User: The target is a DUF2789 domain-containing protein: MFEPQPTLELLFEQLGLDASEEAIDQFIKTHQLPADVALHQADFWTTGQRQFLESHWEKDDDWAIVVDELNQQLHVDSSPEV

The starting antibody Fv, numbered sequentially along each heavy (HC) and light (LC) chain, is: VH: EVQLVQSGAEVKKPGESLKISCKGSGYSLNFVRVGWVRQMPGKGLEWMGDILIYRSKITYSEKFKVQVTISADKSISTAYLQWSSLKASDTAMYYCARLRSVKFTPRGIVMAYWGQGTLVTVSS VL: DIVMTQTPLSLSVTPGQPASISCRSSQSLVNSDGDTLLHWYLQKPGQSPQLLIYKASKRRSGVPDRFSGSGSGTDFTLKISRVEAEDVGVYYCSQSRQSPKTFGQGTKVEIK

Modelled complex:
Amino acid sequence: MFEPQPTLELLFEQLGLDASEEAIDQFIKTHQLPADVALHQADFWTTGQRQFLESHWEKDDDWAIVVDELNQQLHVDSSPEV
Amino acid sequence: EVQLVQSGAEVKKPGESLKISCKGSGYSLNFVRVGWVRQMPGKGLEWMGDILIYRSKITYSEKFKVQVTISADKSISTAYLQWSSLKASDTAMYYCARLRSVKFTPRGIVMAYWGQGTLVTVSS
Amino acid sequence: DIVMTQTPLSLSVTPGQPASISCRSSQSLVNSDGDTLLHWYLQKPGQSPQLLIYKASKRRSGVPDRFSGSGSGTDFTLKISRVEAEDVGVYYCSQSRQSPKTFGQGTKVEIK
């Protein structure tokens, strides 16, 4: 019956972060990472947040898809240009 | 599982414009890169470029930069590939793909989920 | 641009026999973090491409263990230990080390 894809909103809730559209947008804009800094190794995560991100990546589950959305969004400024 | 749906096949004449689309089935593509790949009849795969819809950040292959326009409409979570003036040489299958990182960095992006393809035929 | 060269371009295999496809890149595909950014896709007849192997040797979830990838630097191999009818199609190697992403010419695998 219920098999929804996790969303970025739900990921923010799981991480204990404000999941409003405005808060997500602001988080993305203010937490950009250098290209060589892995998402899960950023210094602004708590231990529990880091473990959540890393464990789901390793499982390659539905959460991994959404963790990758966050990964891509936090590396926008460091991504190659046109 | 993740599925991408592309607009239907097109039969066009040289000089006509065209815009084809790519959308996620029951979910939003806004927060990932969506890439475009060309496959000419009987030929291999060519990466054309990609777009990160949420930030409107576009990367083009230099070969395709002046031939096509990659764009998106964030409000309907849809990526587009467009031609202002089609040529017979544009006849090909065009795939969209959701890109996925193989690491927690921007390096190692793979085309993990593919649309069904849009066949574009340009003939006089 | 990094040029990807596949050999052979066509391969006819008796069911149950092994198959081997070679891919060479014009530059090293080893990234600064030690990962090898070489990937393999299969396009079955009438279908979209699908990812089989990433980072030279990692099988995507759901890919049978009869598929294996190996290689380093500029020389890579995809092996199918026992070819089955469902394995027919065109195999492409691809690199994501450097923009633009590029593909090999493809290797068509057919059943004899």
């Amino acid at each position: 019956m219920f098999e929804p894809q996790p969303t970025l909103e739900l990921l923010f809730e799981q991480l204990g972060l404000d999941a409003s559209e405005e808060a997500i947008d602001q988080f993305i804009k203010t937490h950009q990472l250098p290209a060589d800094v892995a998402l899960h190794q950023a210094d602004f995560w708590t231990t529990g947040q880091r473990q959540f991100l890393e464990s789901h990546w390793e499982k390659d589950d539905d959460w991994a898809i959404v963790v990758d959305e966050l990964n891509q969004q936090l590396h926008v400024d460091s991504s190659p240009e046109v | 599982e993740v599925q991408l749906v592309q607009s239907g096949a097109e039969v066009k004449k040289p000089g006509e414009s065209l815009k084809i689309s790519c959308k996620g089935s029951g979910y939003s593509l806004n927060f990932v890169r969506v890439g475009w790949v060309r496959q000419m009849p009987g030929k291999g795969l060519e990466w054309m470029g990609d777009i990160l819809i949420y930030r409107s950040k576009i990367t083009y292959s230099e070969k395709f930069k002046v031939q096509v326009t990659i764009s998106a409409d964030k409000s309907i979570s849809t990526a587009y590939l467009q031609w202002s003036s089609l040529k017979a040489s544009d006849t090909a299958m065009y795939y969209c793909a959701r890109l996925r990182s193989v690491k927690f960095t921007p390096r190692g992006i793979v085309m993990a989920y593919w649309g069904q393809g849009t066949l574009v035929t340009v003939s006089s | 641009d990094i040029v990807m060269t596949q050999t052979p371009l066509s391969l006819s295999v008796t069911p149950g026999q092994p198959a081997s496809i070679s891919c060479r890149s014009s530059q090293s595909l080893v990234n600064s973090d030690g990962d090898t950014l070489l990937h393999w896709y299969l396009q079955k007849p009438g279908q979209s491409p699908q990812l089989l192997i990433y980072k030279a040797s990692k099988r995507r979830s759901g890919v049978p263990d009869r598929f294996s990838g190996s290689g380093s630097g500029t020389d890579f191999t995809l092996k199918i230990s026992r070819v089955e009818a469902e394995d027919v199609g065109v195999y492409y190697c691809s690199q994501s080390r450097q923009s633009p992403k590029t593909f090999g010419q493809g290797t068509k695998v057919e059943i004899k």

Advisor: All structures and binding outcomes here are computed, not measured.

User: Round 1 is HC K103R, at a lysine that grazes target W57 and N71. Does it retain, exceed or fall short of the starting design's binding?

Advisor: It is predicted to retain it. Arginine stays equally marginal, so the choice of positive side chain probably matters little here. The start remains the working design.

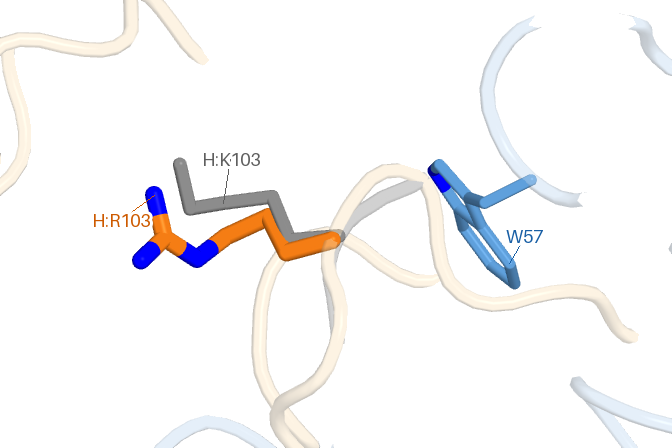
HC K103R is shown beside target W57, with the old side chain gray, the new orange and the target blue. Here and below, any dashes link polar atoms that lie close in one sampled model; some don't hold up in repeat predictions, and the text doesn't count them.

User: Round 2 pairs HC V32R with HC P106T. The valine rests against target E69 and Q72, the proline against target A35 and H75. Weaker or stronger?

Advisor: Far weaker in the prediction, with no reliable bound structure. Arginine may crowd the valine's space, but the two edits' effects cannot be separated.

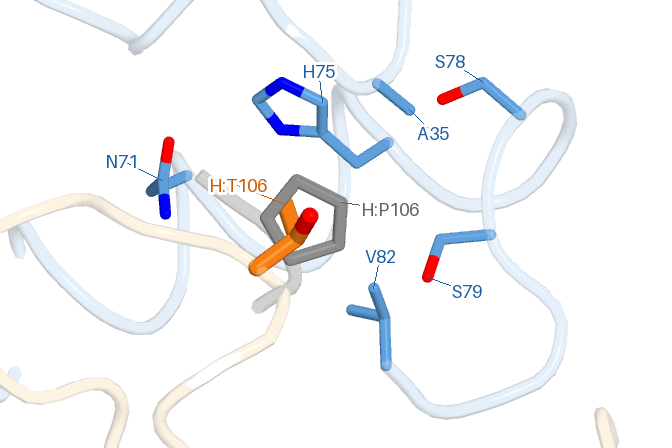
HC P106T is shown with target A35, N71, H75 and S79.

User: In round 3, HC R100Y replaces an arginine that salt-bridges target D60 and lies against target D68. Better binder, worse or equivalent?

Advisor: Worse, as modelled. Tyrosine still meets target D68, but the bridge disappears, as does another between HC R55 and target D77. This acidic patch probably favors a positive charge.

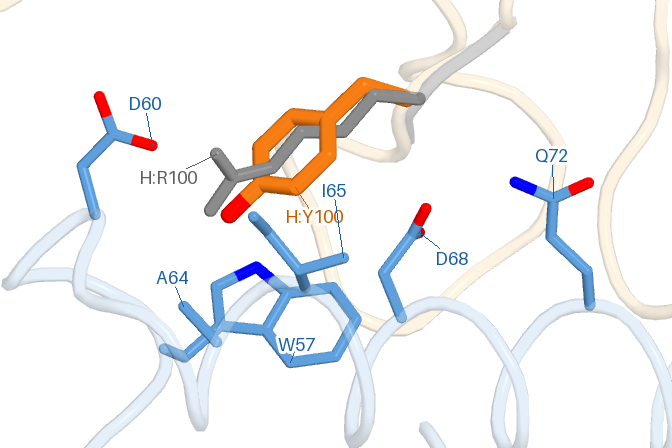
HC R100Y appears among target W57, D60, I65 and D68.

User: Round 4 is HC T105P. The threonine contacts target A38, and its backbone hydrogen-bonds to target N71. Is the edit worth keeping?

Advisor: No, predicted binding declines sharply, and no dependable pose emerges. Proline restricts the backbone and lacks an amide hydrogen, so it may disrupt this loop's shape or hydrogen bonding.

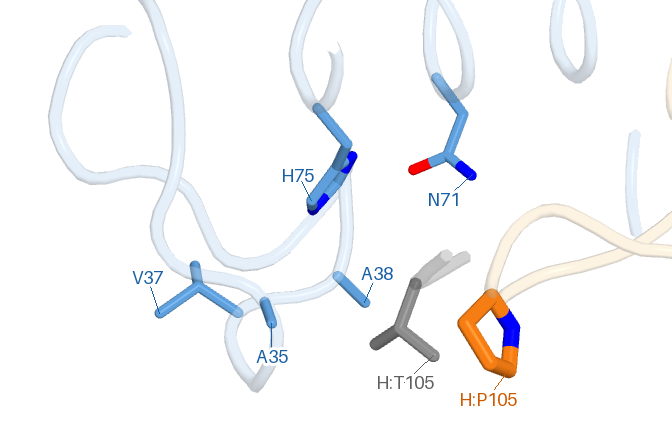
HC T105P is drawn with target A38, N71 and H75.

User: Round 5 combines HC S28A and HC F31M. The serine skims target E69; the phenylalanine contacts target L8, E69 and Q73, with a backbone hydrogen bond to the last. Claim: this variant binds better. Agree?

Advisor: Disagree; it is predicted to bind worse. The contacts persist and don't explain why. Flexible methionine may fit less well than a flat ring, though neither edit is isolated.

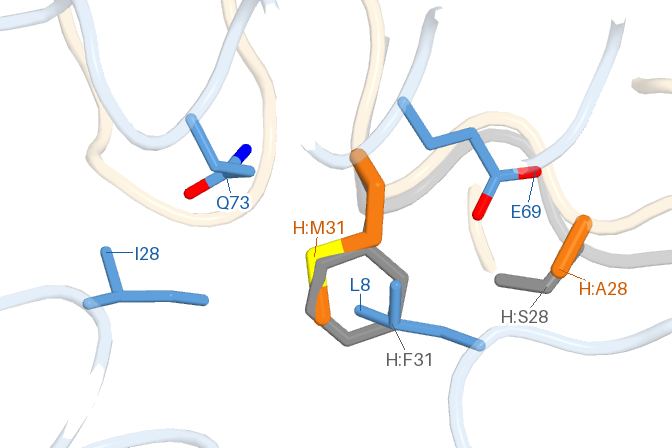
HC F31M and S28A appear with target L8, I28, E69 and Q73.

User: Round 6 changes that same phenylalanine with HC F31L and adds LC S61Y, at a serine brushing target D60. Does it retain, exceed or fall short of the working design's binding?

Advisor: It falls far short in the prediction, leaving no trustworthy complex to inspect. Either the lost HC ring or the added LC bulk could be responsible.

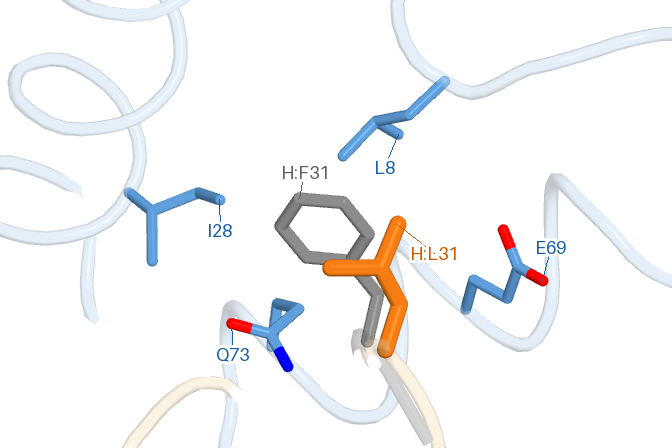
HC F31L is shown against target L8, I28, E69 and Q73.

User: Round 7 brings HC I109Y and LC D33N, where neither old residue steadily touches the target. Weaker or stronger?

Advisor: Stronger, as computed, and both edits enter the working design. The tyrosine reaches target Q72, and the asparagine hydrogen-bonds to the backbone of target D36. Nearby contacts shift, with HC F104 losing its backbone bond to target L39. Added packing and less negative charge beside an aspartate could each help.

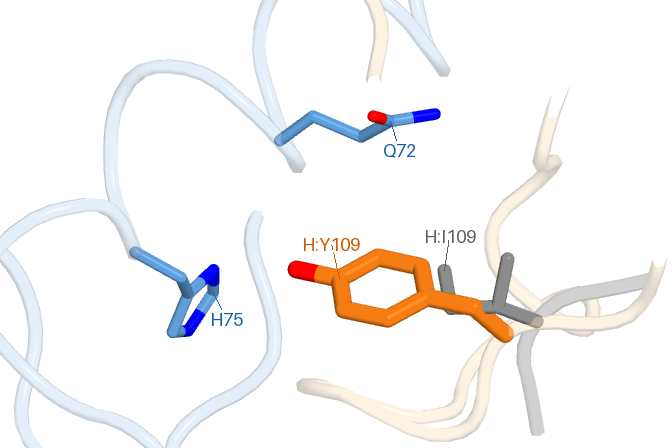
HC I109Y appears beside target Q72 and H75.

User: Round 8 is HC F104L, whose ring now lies against target H40, E54, W57 and E58. Better binder, worse or equivalent?

Advisor: A better predicted binder, so the edit carries forward. Leucine nestles among target L39, H40, W57, V67 and N71, restoring the backbone bond to L39, while HC T105 regains its bond to target N71. The smaller hydrophobic side chain probably lets the loop seat more closely.

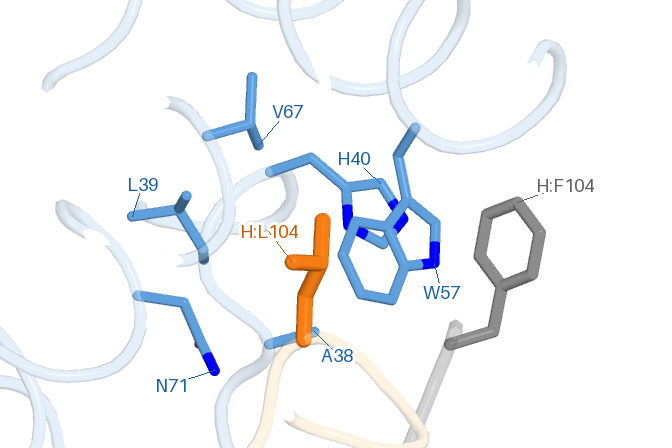
HC F104L is shown among target L39, H40, W57 and V67, with the old binder overlaid on the new pose.

User: In round 9, HC P106G replaces a proline touching target A35, H75 and S79. Is it worth keeping?

Advisor: Yes, modelled binding improves, and it joins the working design. Glycine trades that packing for a backbone-to-backbone hydrogen bond with target A35, and HC R107 gains a salt bridge to target D36. Removing the proline ring frees an amide hydrogen and loosens the backbone, which may permit this fit.

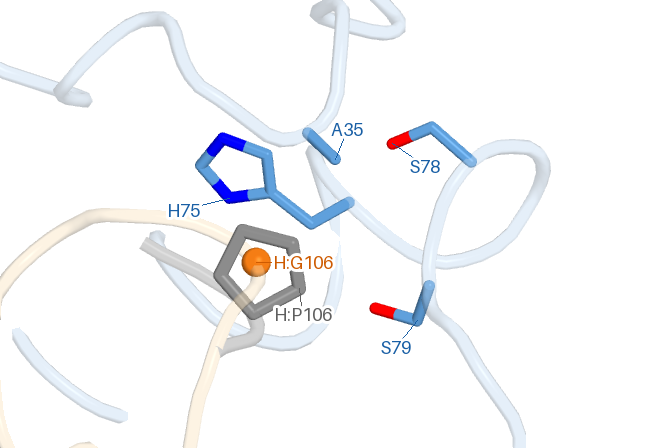
HC P106G is drawn with target A35, H75, S78 and S79.

User: Round 10 is HC R107K. Besides forming that bridge, the arginine leans on target A35 and D36. Claim: lysine binds better. Agree?

Advisor: Disagree; predicted binding is about equal, and arginine stays. Lysine touches only target A35, suggesting that the bridge itself contributes little.

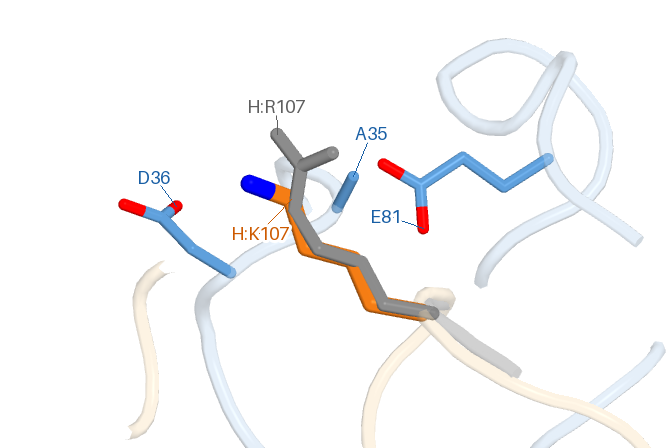
HC R107K appears with target A35, D36 and E81.

User: Round 11 joins HC S28H and HC Y113Q, at residues grazing target E69 and I65 respectively. Does it retain, exceed or fall short of the working design's binding?

Advisor: It is expected to retain it, and neither edit is adopted. Histidine remains marginal and glutamine makes no lasting contact, so both positions seem peripheral.

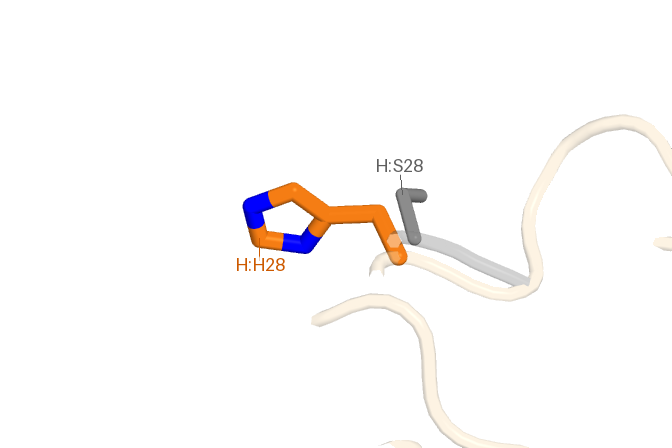
HC S28H is shown with no target residue near enough to draw.

User: Round 12 is HC G106F, at the glycine whose backbone bonds to target A35. Weaker or stronger?

Advisor: Much weaker, by prediction. That bond survives, but HC R107 loses contact with target A35, HC Y109 with target V82, and LC S32 with target D36. A bulkier residue with less backbone freedom probably unsettles its neighbors.

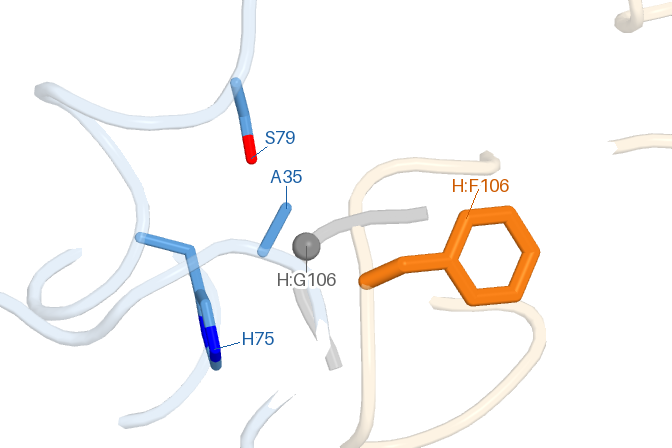
HC G106F is drawn beside target A35, H75 and S79.

User: Round 13 couples the same HC G106F with HC R55Y, whose arginine touches target V76 and salt-bridges target D77. Better binder, worse or equivalent?

Advisor: Far worse, as computed. Tyrosine hydrogen-bonds to target Q73 and phenylalanine contacts target A35, H75, S79 and E81, but HC F31 loses target L8 and its backbone bond to Q73. HC G106F alone causes a large predicted drop, so the tyrosine need not be to blame.

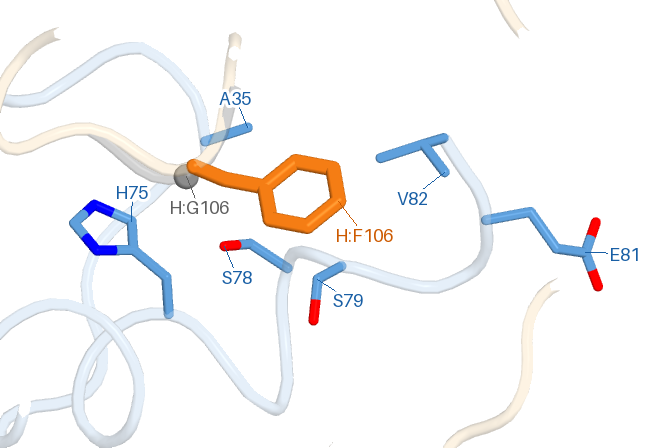
HC G106F appears among target A35, H75, S79 and E81.

User: Round 14 is HC V32Y, at the valine against target E69 and Q72. Is it worth keeping?

Advisor: No, predicted binding falls steeply. Tyrosine meets the same residues, but HC Y27 loses target Q5 and I65, and HC F31 loses target L8. The large ring probably displaces their shared loop.

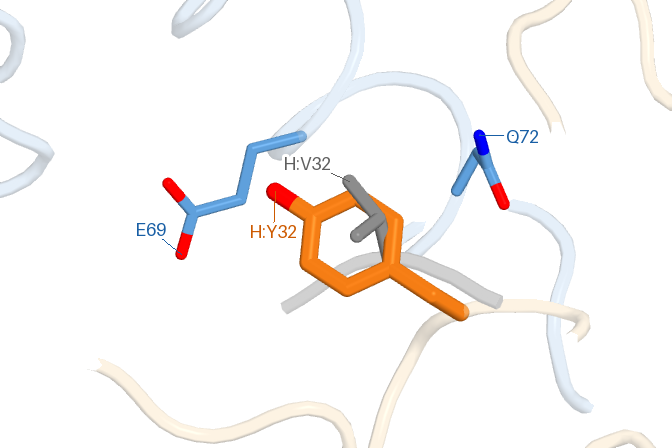
HC V32Y is shown with target E69 and Q72.

User: In round 15, LC K101M replaces a lysine that only brushes target V82. Claim: this variant binds better. Agree?

Advisor: Disagree; it is modelled as about equal, so lysine stays. Methionine settles against target V82, but a hydrophobic contact with this possibly mobile chain end seems to add little.

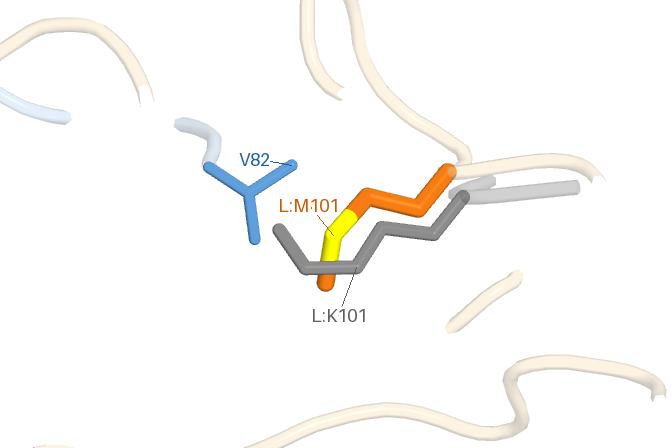
LC K101M appears beside target V82.

User: Round 16 combines HC R55L and LC S96M. The arginine contacts target V76 and bridges to D77; the serine skims target V82. Does it retain, exceed or fall short of the working design's binding?

Advisor: It retains it in the prediction, and the working design stands. Leucine keeps target V76 without the bridge, and methionine just reaches target E81. A new bridge from LC K101 to target E81 may compensate, or the old one may be dispensable.

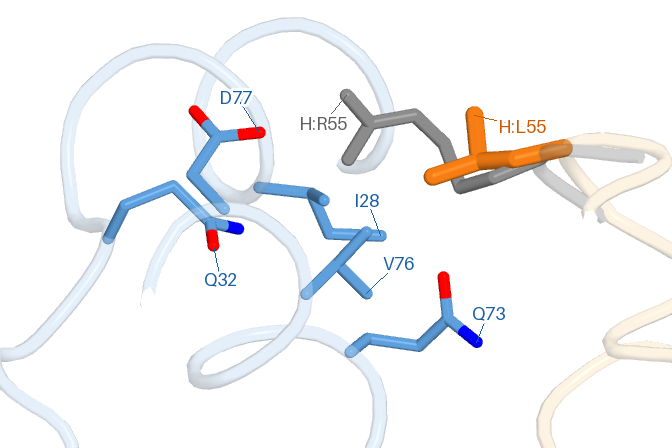
HC R55L is drawn with target Q73, V76 and D77.

User: Which design ranks highest, and what does this target want from a binder?

Advisor: The design carrying HC F104L, P106G and I109Y with LC D33N is predicted to bind far better than the start: VH: EVQLVQSGAEVKKPGESLKISCKGSGYSLNFVRVGWVRQMPGKGLEWMGDILIYRSKITYSEKFKVQVTISADKSISTAYLQWSSLKASDTAMYYCARLRSVKLTGRGYVMAYWGQGTLVTVSS VL: DIVMTQTPLSLSVTPGQPASISCRSSQSLVNSNGDTLLHWYLQKPGQSPQLLIYKASKRRSGVPDRFSGSGSGTDFTLKISRVEAEDVGVYYCSQSRQSPKTFGQGTKVEIK

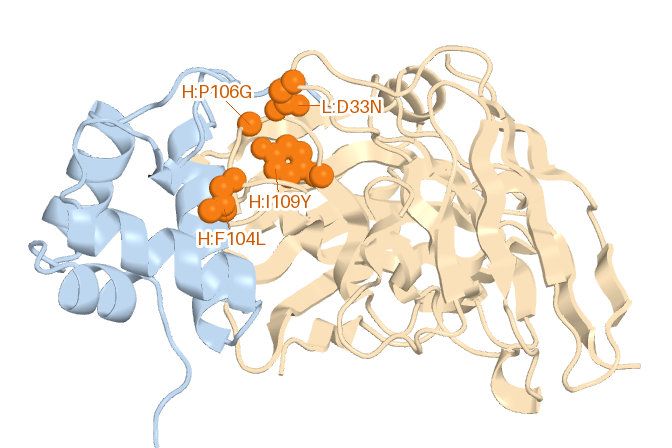
The whole final complex shows the target in pale blue, the binder in pale orange and side chains differing from the start as orange spheres.

The predictions favor an interface centered on the third HC binding loop. They prefer positively charged HC R100 by target D60, compact hydrophobic HC L104 among target L39, W57 and V67, and HC T105 and flexible HC G106 making backbone bonds to target N71 and A35. Aromatic HC Y109 and neutral LC N33 are favored as a pair, their individual shares unknown.

In the first HC loop, they favor keeping aromatic F31 and small V32 against the target helix bearing E69, Q72 and Q73. They argue against proline at HC 105, tyrosine in place of the charge at HC 100, and bulky rings at HC 32 or 106. The swaps at HC 103, HC 107 and LC 101 barely move predicted binding, suggesting that how the loops seat matters more than an extra contact at the rim.